Substitutions in a minibinder modelled against a YorD domain-containing protein

Target, a bacteriophage SP-beta YorD domain-containing protein from Schleiferilactobacillus: MADTTSTTPQDGTFKQVFMTYQSQQKDGNFYTVYYVPQDAVVDYPVVADPIPDEIKDKVVKYNGVLGKWEDSGVDPNTAEIIALKAQNAALTKQLAMSSATLVATQKTVAQANQAIAALTKQLAAVSKPETTTNTTKEGN

Starting binder, 66 residues: LRRLFERYLRRMESGASTIDEARQDFQDFQEEVAKAEEGDRLSPADFNEVLRAFAKLIRRLERAAQ

Structure prediction before any mutation:
């Protein structure tokens, strides 16, 4: 029967590939998942080989000599701790940057308030009545 | 999109000094490619050229860190 592809790309579908690393990354893994055009031809160190189900719960590393995924021997809990530490460091840095932005914003608001106060004072000076000559007529 | 392709290709060949920088640069590239309209999409060959350059850069940076 037909070679019907039930999941045909209707608009230029991407496929999952792995950038493989020789060293453990900050997320604890030896790879990063990327998506590339369906027709892309990838060569090692980028691979399209799926991670086998039997080792999907391990910290896997691609063996470029054998052309396959294997257990790296790294404890998954240790890899997760490494990833969490990196995430904490990144979040701490982001918080510091956000705090600096907040301080700069507070300074801008203070400057705006000072400008408003100065304009209010200027408006008060302009609103003072000019000297007018009062003429009183007596009718007798 | 062509100017963006050339910029990222250059960055992959000479720009990043750390693996984290290279990964962020490639992520930014993928985000720009994903935003592209149908008629503006990068050819698979051009995308693969950036990907291959990224892989080469990663291997170079890994060797430098050992």
């Amino acid at each position: 029967m037909a070679d019907t592809t039930s999941t045909t790309p209707q608009d230029g579908t991407f496929k999952q590939v792995f950038m493989t690393y020789q060293s453990q990354q900050k997320d604890g893994n030896f790879y990063t998942v990327y998506y590339v055009p369906q027709d892309a031809v990838v060569d090692y160190p980028v691979v399209a080989d799926p991670i086998p189900d039997e080792i999907k719960d391990k910290v896997v590393k691609y063996n470029g000599v054998l052309g396959k995924w294997e257990d790296s021997g790294v404890d998954p809990n240790t890899a997760e701790i490494i990833a969490l530490k990196a995430q904490n460091a990144a979040l701490t840095k982001q918080l510091a940057m956000s705090s600096a932005t907040l301080v700069a914003t507070q300074k801008t608001v203070a400057q705006a308030n000072q400008a408003i106060a100065a304009l209010t004072k200027q408006l008060a000076a302009v609103s003072k009545p000019e000297t007018t000559t009062n003429t009183t007529k007596e009718g007798n | 999109l062509r100017r963006l392709f050339e910029r990222y290709l250059r960055r992959m060949e000479s720009g990043a000094s750390t693996i984290d920088e290279a990964r962020q640069d490639f992520q930014d590239f993928q985000e720009e490619v994903a935003k592209a309209e149908e008629g503006d999409r990068l050819s698979p060959a051009d995308f693969n050229e950036v990907l291959r350059a990224f892989a080469k850069l990663i291997r170079r940076l890994e060797r430098a860190a050992q």

The site combines target strand residues, including F14, M19, Y34, V36 and P37, with loops carrying Y21 to K26, D39 to V41, P45 and V46. The binder meets it with its second and third helices. All structures and outcomes here come from computation, and no affinity is measured. Each design is compared with the baseline, the best design up to that point, and every substitution is in the binder.

Design 1, R23H, comes out behind in the prediction. In the second helix, R23 forms a salt bridge with target D27 and a hydrogen bond to target T32, whereas the histidine variant cannot be placed reliably. The shorter, mostly neutral ring may lack the reach needed here.

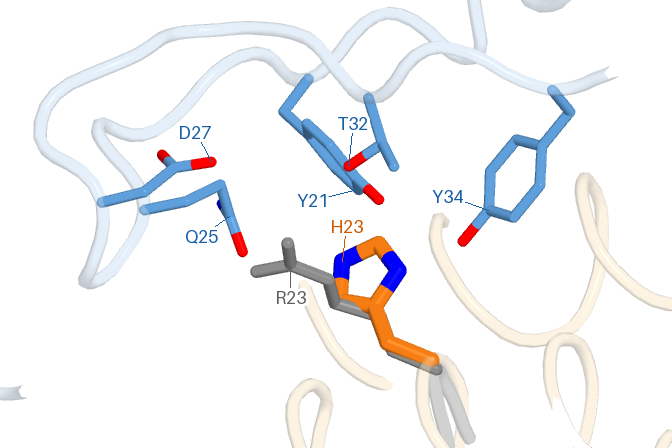
R23H laid onto the earlier pose near target D27 and T32, with the old side chain gray, the new one orange and target residues blue. Here and below, any dashes link polar atoms that lie close in one sampled model; the text follows the consensus of the predictions, so the two can differ.

Design 2, A55V, is predicted to improve binding and becomes the baseline. In the third helix, alanine lies against target M19 and P45, while valine keeps only P45. Binder R23 and Q30 gain contacts around target Q25, Y34 and Y35, as L51, R59 and E62 lose some. The larger nonpolar side chain may seat the helices differently, though the local contacts do not explain the gain.

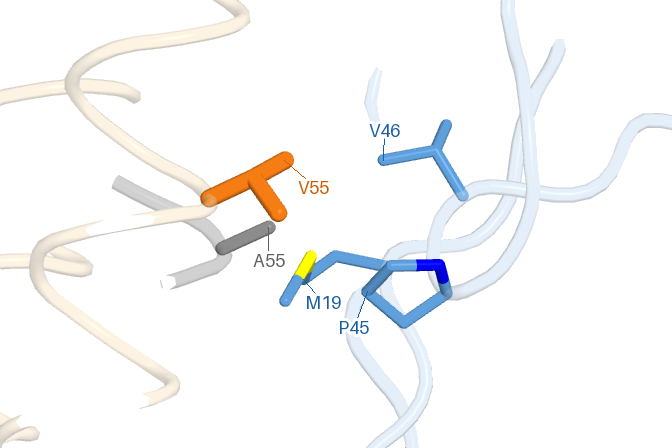
A55V with target M19, P45 and V46.

Design 3 combines F47R, F54Y and R59P and falls far behind in the prediction, with no dependable binding mode. In the baseline, F47 covers target V36 and P37, F54 meets target M19 and Y34, and R59 rests on target P45. Charge on a nonpolar patch and proline within a helix are both plausible liabilities, but their effects are not separated.

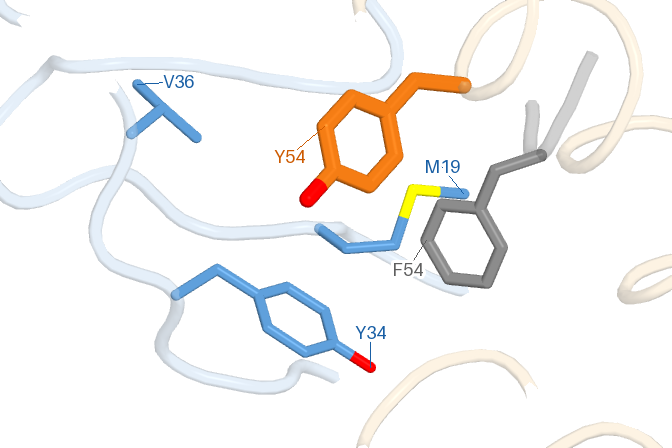
F54Y laid onto the earlier pose, with target M19, Y34 and V36.

Design 4, A34L, leaves predicted binding about the same and is not kept. Alanine in the second helix has no steady partner, whereas leucine reaches target P9 and F14. Added nonpolar contact at this edge evidently need not bring a gain.

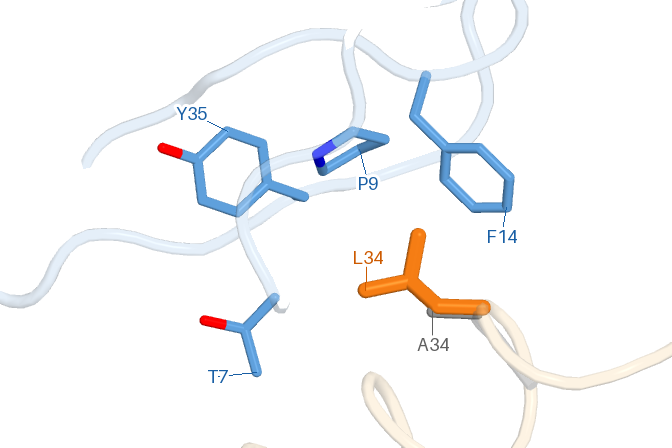
A34L with target P9 and F14.

Design 5, F47M, is predicted to impair binding severely. The third-helix phenylalanine sits on target V36 and P37, and with methionine the complex is no longer modelled with confidence. Since both side chains are nonpolar, this patch probably calls for the broad, rigid face of a ring.

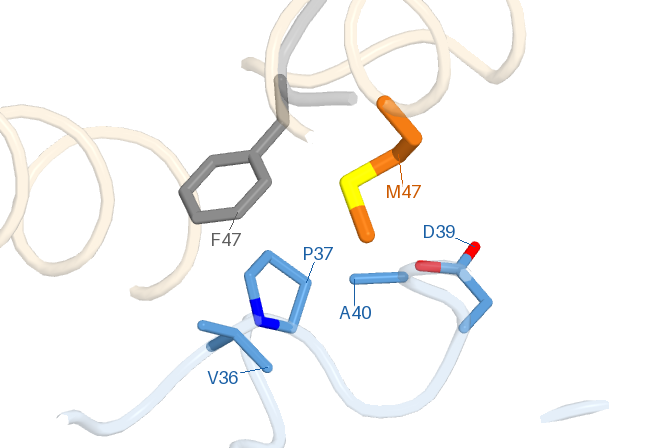
F47M laid onto the earlier pose, with target V36, P37 and A40.

Design 6, with D20E, L51G and V55L, comes out far behind in the prediction and has no reliable placement. Beforehand, D20 pairs with target K26, L51 grazes target V41, V42 and V46, and V55 contacts target P45. Glycine could loosen the third helix, or leucine could crowd P45.

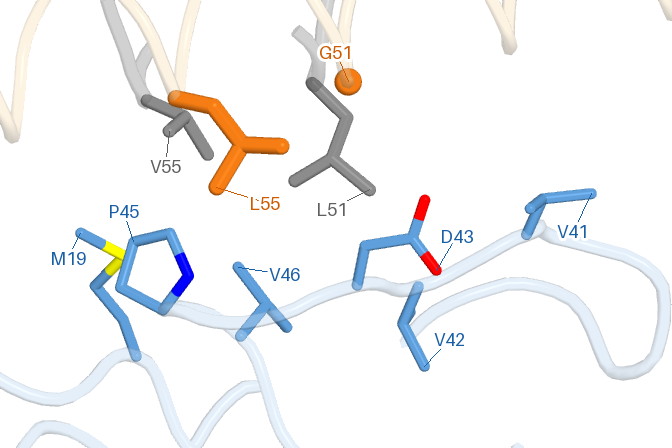
V55L and L51G laid onto the earlier pose, with target V41, P45 and V46.

Design 7 pairs N48T with L51V, and predicted binding suffers greatly. N48 lies against target A40, and L51 sits loosely by the same loop, but the variant's contacts are uncertain. Both replacements branch at the beta carbon, which may weaken the helix or limit its reach toward that loop.

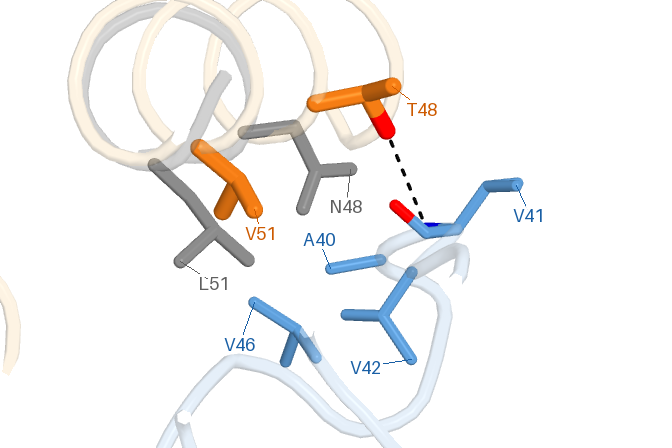
N48T and L51V with target A40, V41 and V46.

Design 8, R41K with N48R, also lands far behind in the prediction, without a trustworthy model of the complex. R41, in a binder loop, forms a salt bridge with target D11, and N48 touches target A40. Lysine retains the charge, so a bulky arginine beside A40 is a reasonable but unconfirmed suspect.

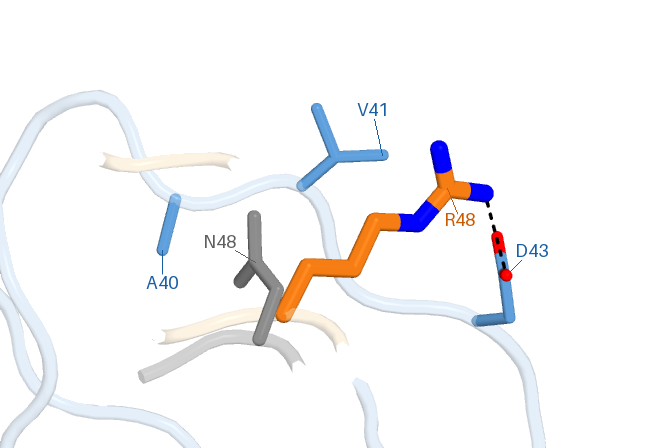
N48R with target A40, V41 and D43.

Design 9, F54Y alone, is predicted to impair binding sharply. Phenylalanine nestles against target M19 and Y34, while the tyrosine variant finds no convincing position. The added hydroxyl may be hard to accommodate in this particular baseline, although no modelled contact establishes why.

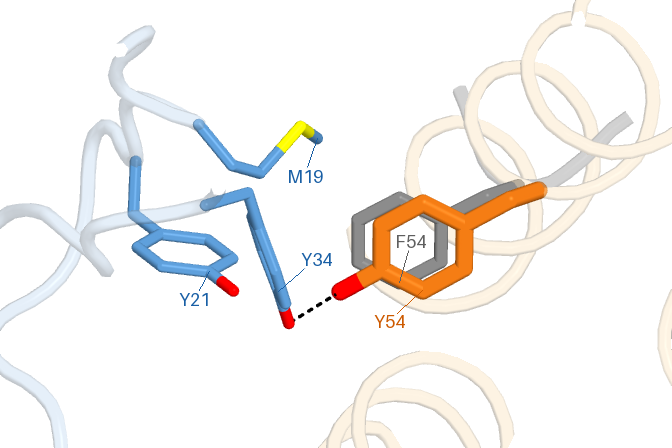
F54Y with target M19, Y21 and Y34.

Design 10, E6R with Q30L, comes out ahead in the prediction, and both substitutions are carried forward. Position 6, in the first helix, has no steady target contact with either residue. In the second helix, Q30 touches target Y34 and Y35 and hydrogen bonds to the Y35 backbone, whereas leucine lies against target Y34 and V36. Binder E62 also gains a hydrogen bond to the target S23 backbone. A nonpolar side chain plausibly suits this strand, but a contribution from E6R cannot be excluded.

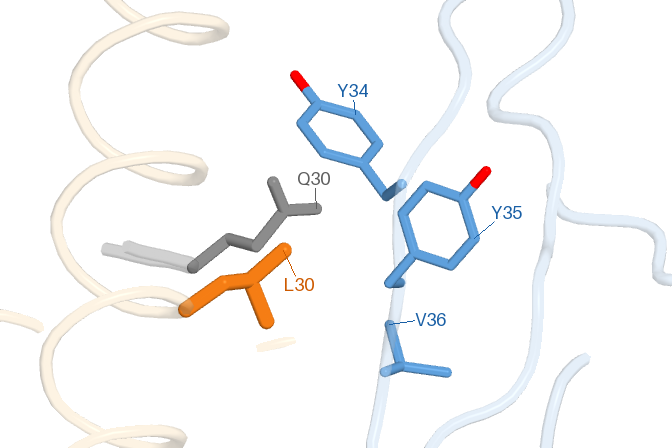
Q30L with target Y34, Y35 and V36.

Design 11 introduces I19V, A36S and R41A and is predicted to bind far more poorly, with no settled arrangement on the target. I19 only brushes target Y21 and Q25, and loop residues A36 and R41 have no steady partners in this baseline. Such sparse contacts do not account for the loss.

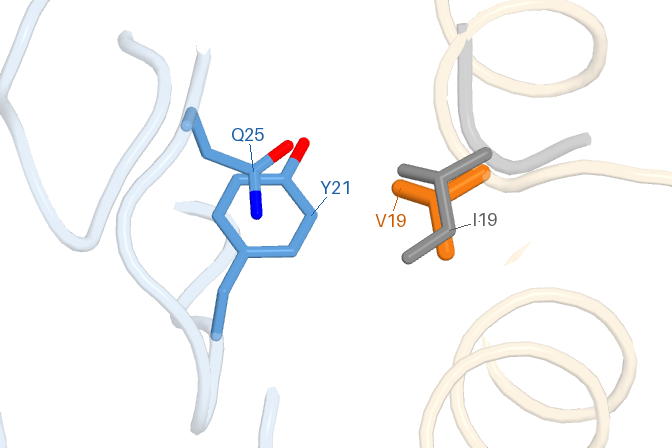
I19V with target Y21 and Q25.

Design 12, carrying L30V, P44Y and F54L, trails far behind in the prediction and cannot be positioned confidently. The original residues contact target Y34 and V36 (L30), D39 (P44), and M19 and Y34 (F54). Shrinking both side chains beside Y34 may thin the packing, while replacing proline may alter the start of the third helix.

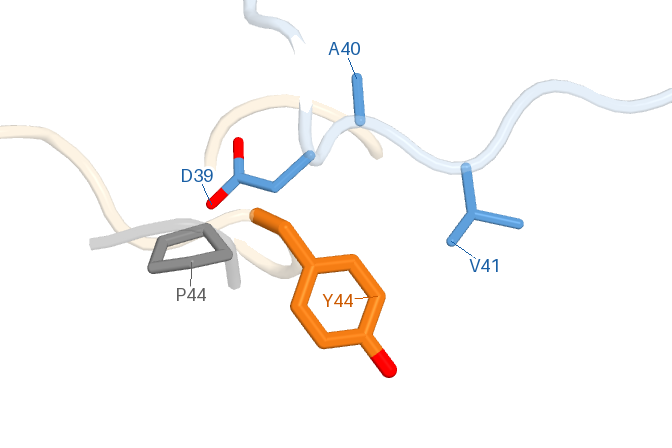
P44Y with target D39, A40 and V41.

Design 13, I19F with N48Q, is predicted to impair binding heavily, and its geometry is unresolved. In the baseline, I19 lies at the fringe of target Y21 and Q25, and N48 hydrogen bonds to the target V41 backbone. A bulky ring at position 19 could disturb that fringe, but this pair does not isolate the cause.

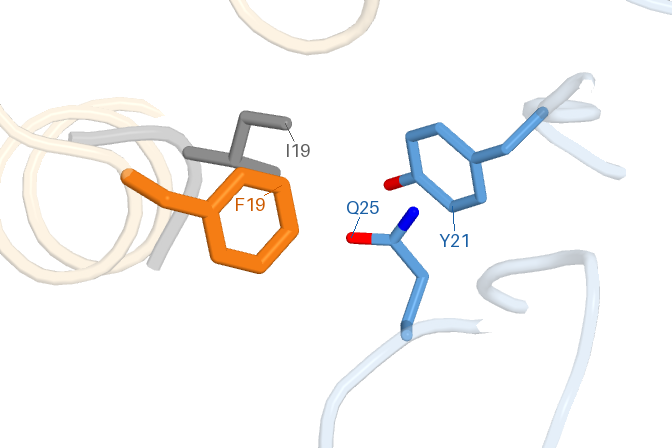
I19F laid onto the earlier pose, with target Y21 and Q25.

Design 14, I58L, comes out behind in the prediction. Both isomers contact target M19 and Y21 from the third helix. With leucine, binder V55 gains target M19, but R23 loses a backbone hydrogen bond with target Y34 and L30 loses target V36. The different branching seems to shift how the second helix meets the strand.

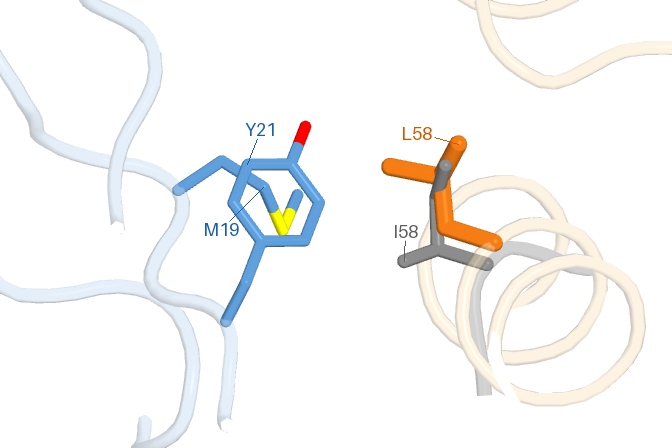
I58L with target M19 and Y21.

Design 15, with V33D, R59E and E62L, ends far behind in the prediction and yields no credible complex. V33 rests on target F14 and R59 on target P45, while E62 touches target Y21 and hydrogen bonds to the backbone of Q22 and S23. Leucine cannot make those side-chain bonds, and the new acids face nonpolar partners, so any of these changes could contribute.

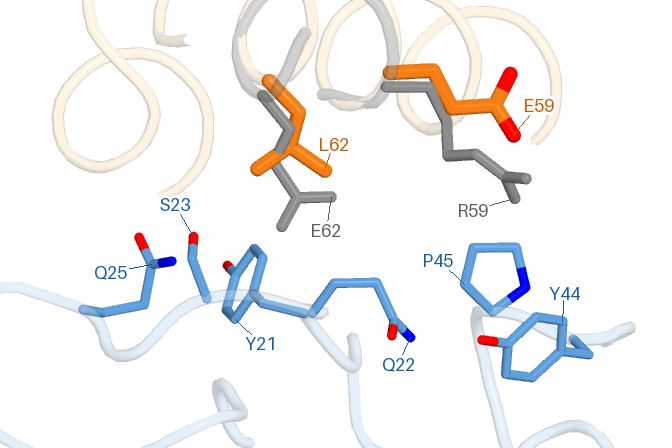
E62L and R59E laid onto the earlier pose, with target Y21, Q22, S23 and P45.

Design 16 combines D20E, R23K and L51F and is predicted to improve binding, making it the new baseline. E20 lies against target K26 without the earlier salt bridge. K23 keeps target Y21 and hydrogen bonds to Q25, giving up arginine's links to D27, T32 and Y34. F51 packs against target A40 and V46, where leucine made only glancing contact with the loop. Binder V55 and E62 also gain target M19 and Q22, respectively. Fuller nonpolar packing may outweigh the lost salt bridges, though no substitution can be credited alone.

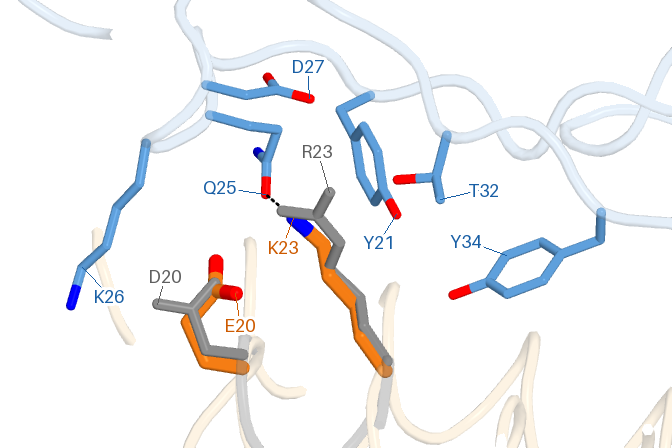
R23K and D20E with target Y21, Q25, K26 and D27.

Design 17, with E20D, F26M and F54V, comes out about level in the prediction and is not adopted. D20 restores the salt bridge to target K26, M26 takes over phenylalanine's contact with target Y34, and V54 loses target M19 and Y34. Gains elsewhere, including binder V33 on target P37 and V55 on target V46, may compensate.

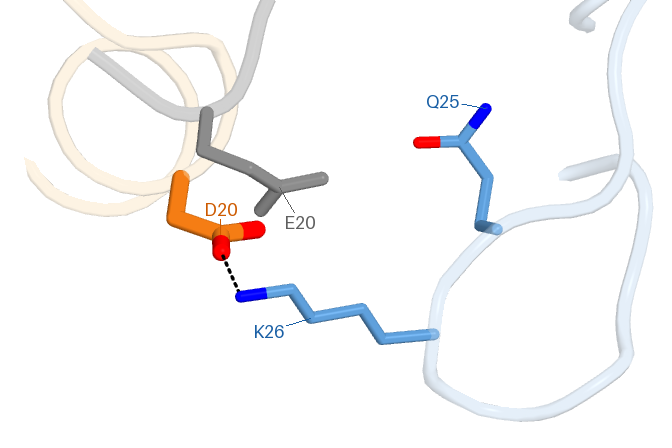
E20D with target Q25 and K26.

Design 18, F54Y, makes little difference to predicted binding, so phenylalanine stays. Tyrosine gives up target M19 but remains against target Y34 and hydrogen bonds to it. The contrast with design 9 suggests that tolerance at this position depends on the rest of the interface.

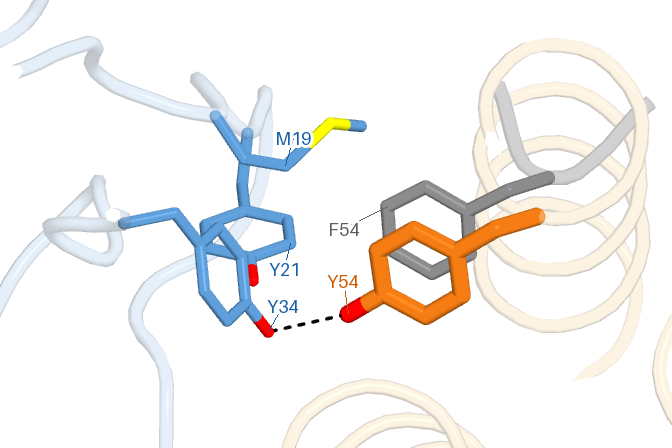
F54Y with target M19, Y21 and Y34.

Design 19, N48Q, leaves predicted binding essentially unchanged and is not retained. Both amides touch target V41 and hydrogen bond to its backbone, so the extra length appears acceptable. This points toward I19F as the difficulty in design 13, although the baselines differ.

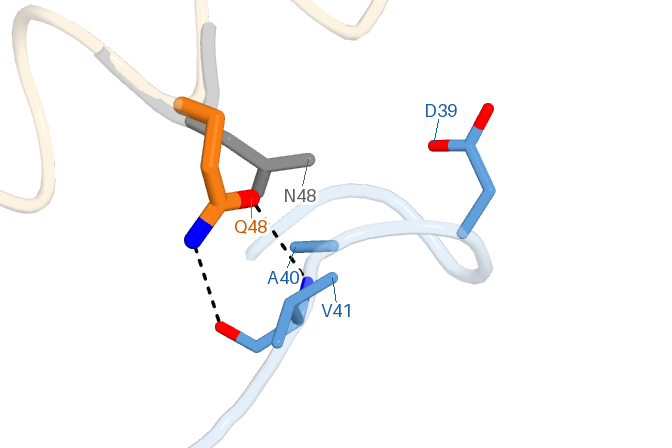
N48Q with target D39, A40 and V41.

Design 16 is the best overall and comes out far ahead of the start in the prediction, with a confidently modelled interface. It carries E6R, D20E, R23K, Q30L, L51F and A55V.

Final binder: LRRLFRRYLRRMESGASTIEEAKQDFQDFLEEVAKAEEGDRLSPADFNEVFRAFVKLIRRLERAAQ

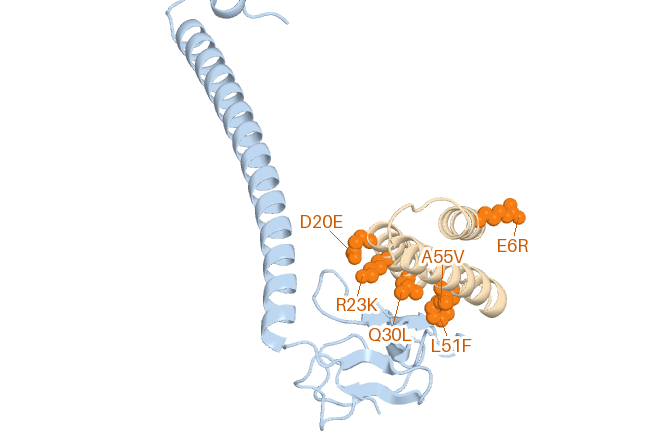
The final complex, with the target pale blue, the binder pale orange and side chains that differ from the start as orange spheres.

The predictions favor a largely nonpolar binder face with polar contacts at its margins. Single substitutions support phenylalanine over methionine at 47, against target V36 and P37, valine over alanine at 55, against target P45, and isoleucine over leucine at 58, against target M19 and Y21. L30 on target Y34 and F51 on target A40 and V46 are favored as parts of combinations. Binder F26 and F54 also pack against target Y34, but both accept some replacements in the final background.

At the margins, the models favor a long, basic side chain at 23 rather than histidine, accept either amide at 48 for the target V41 backbone, and retain E62 for bonding to target Q22 and S23. Salt bridges to target K26 and D27 appear dispensable, and extra bulk at binder position 34 brings no predicted gain. On weaker evidence from combined substitutions, the predictions argue against shrinking position 51, putting proline at 59, placing a bulky ring at 19, or setting new charges against the target's nonpolar patches.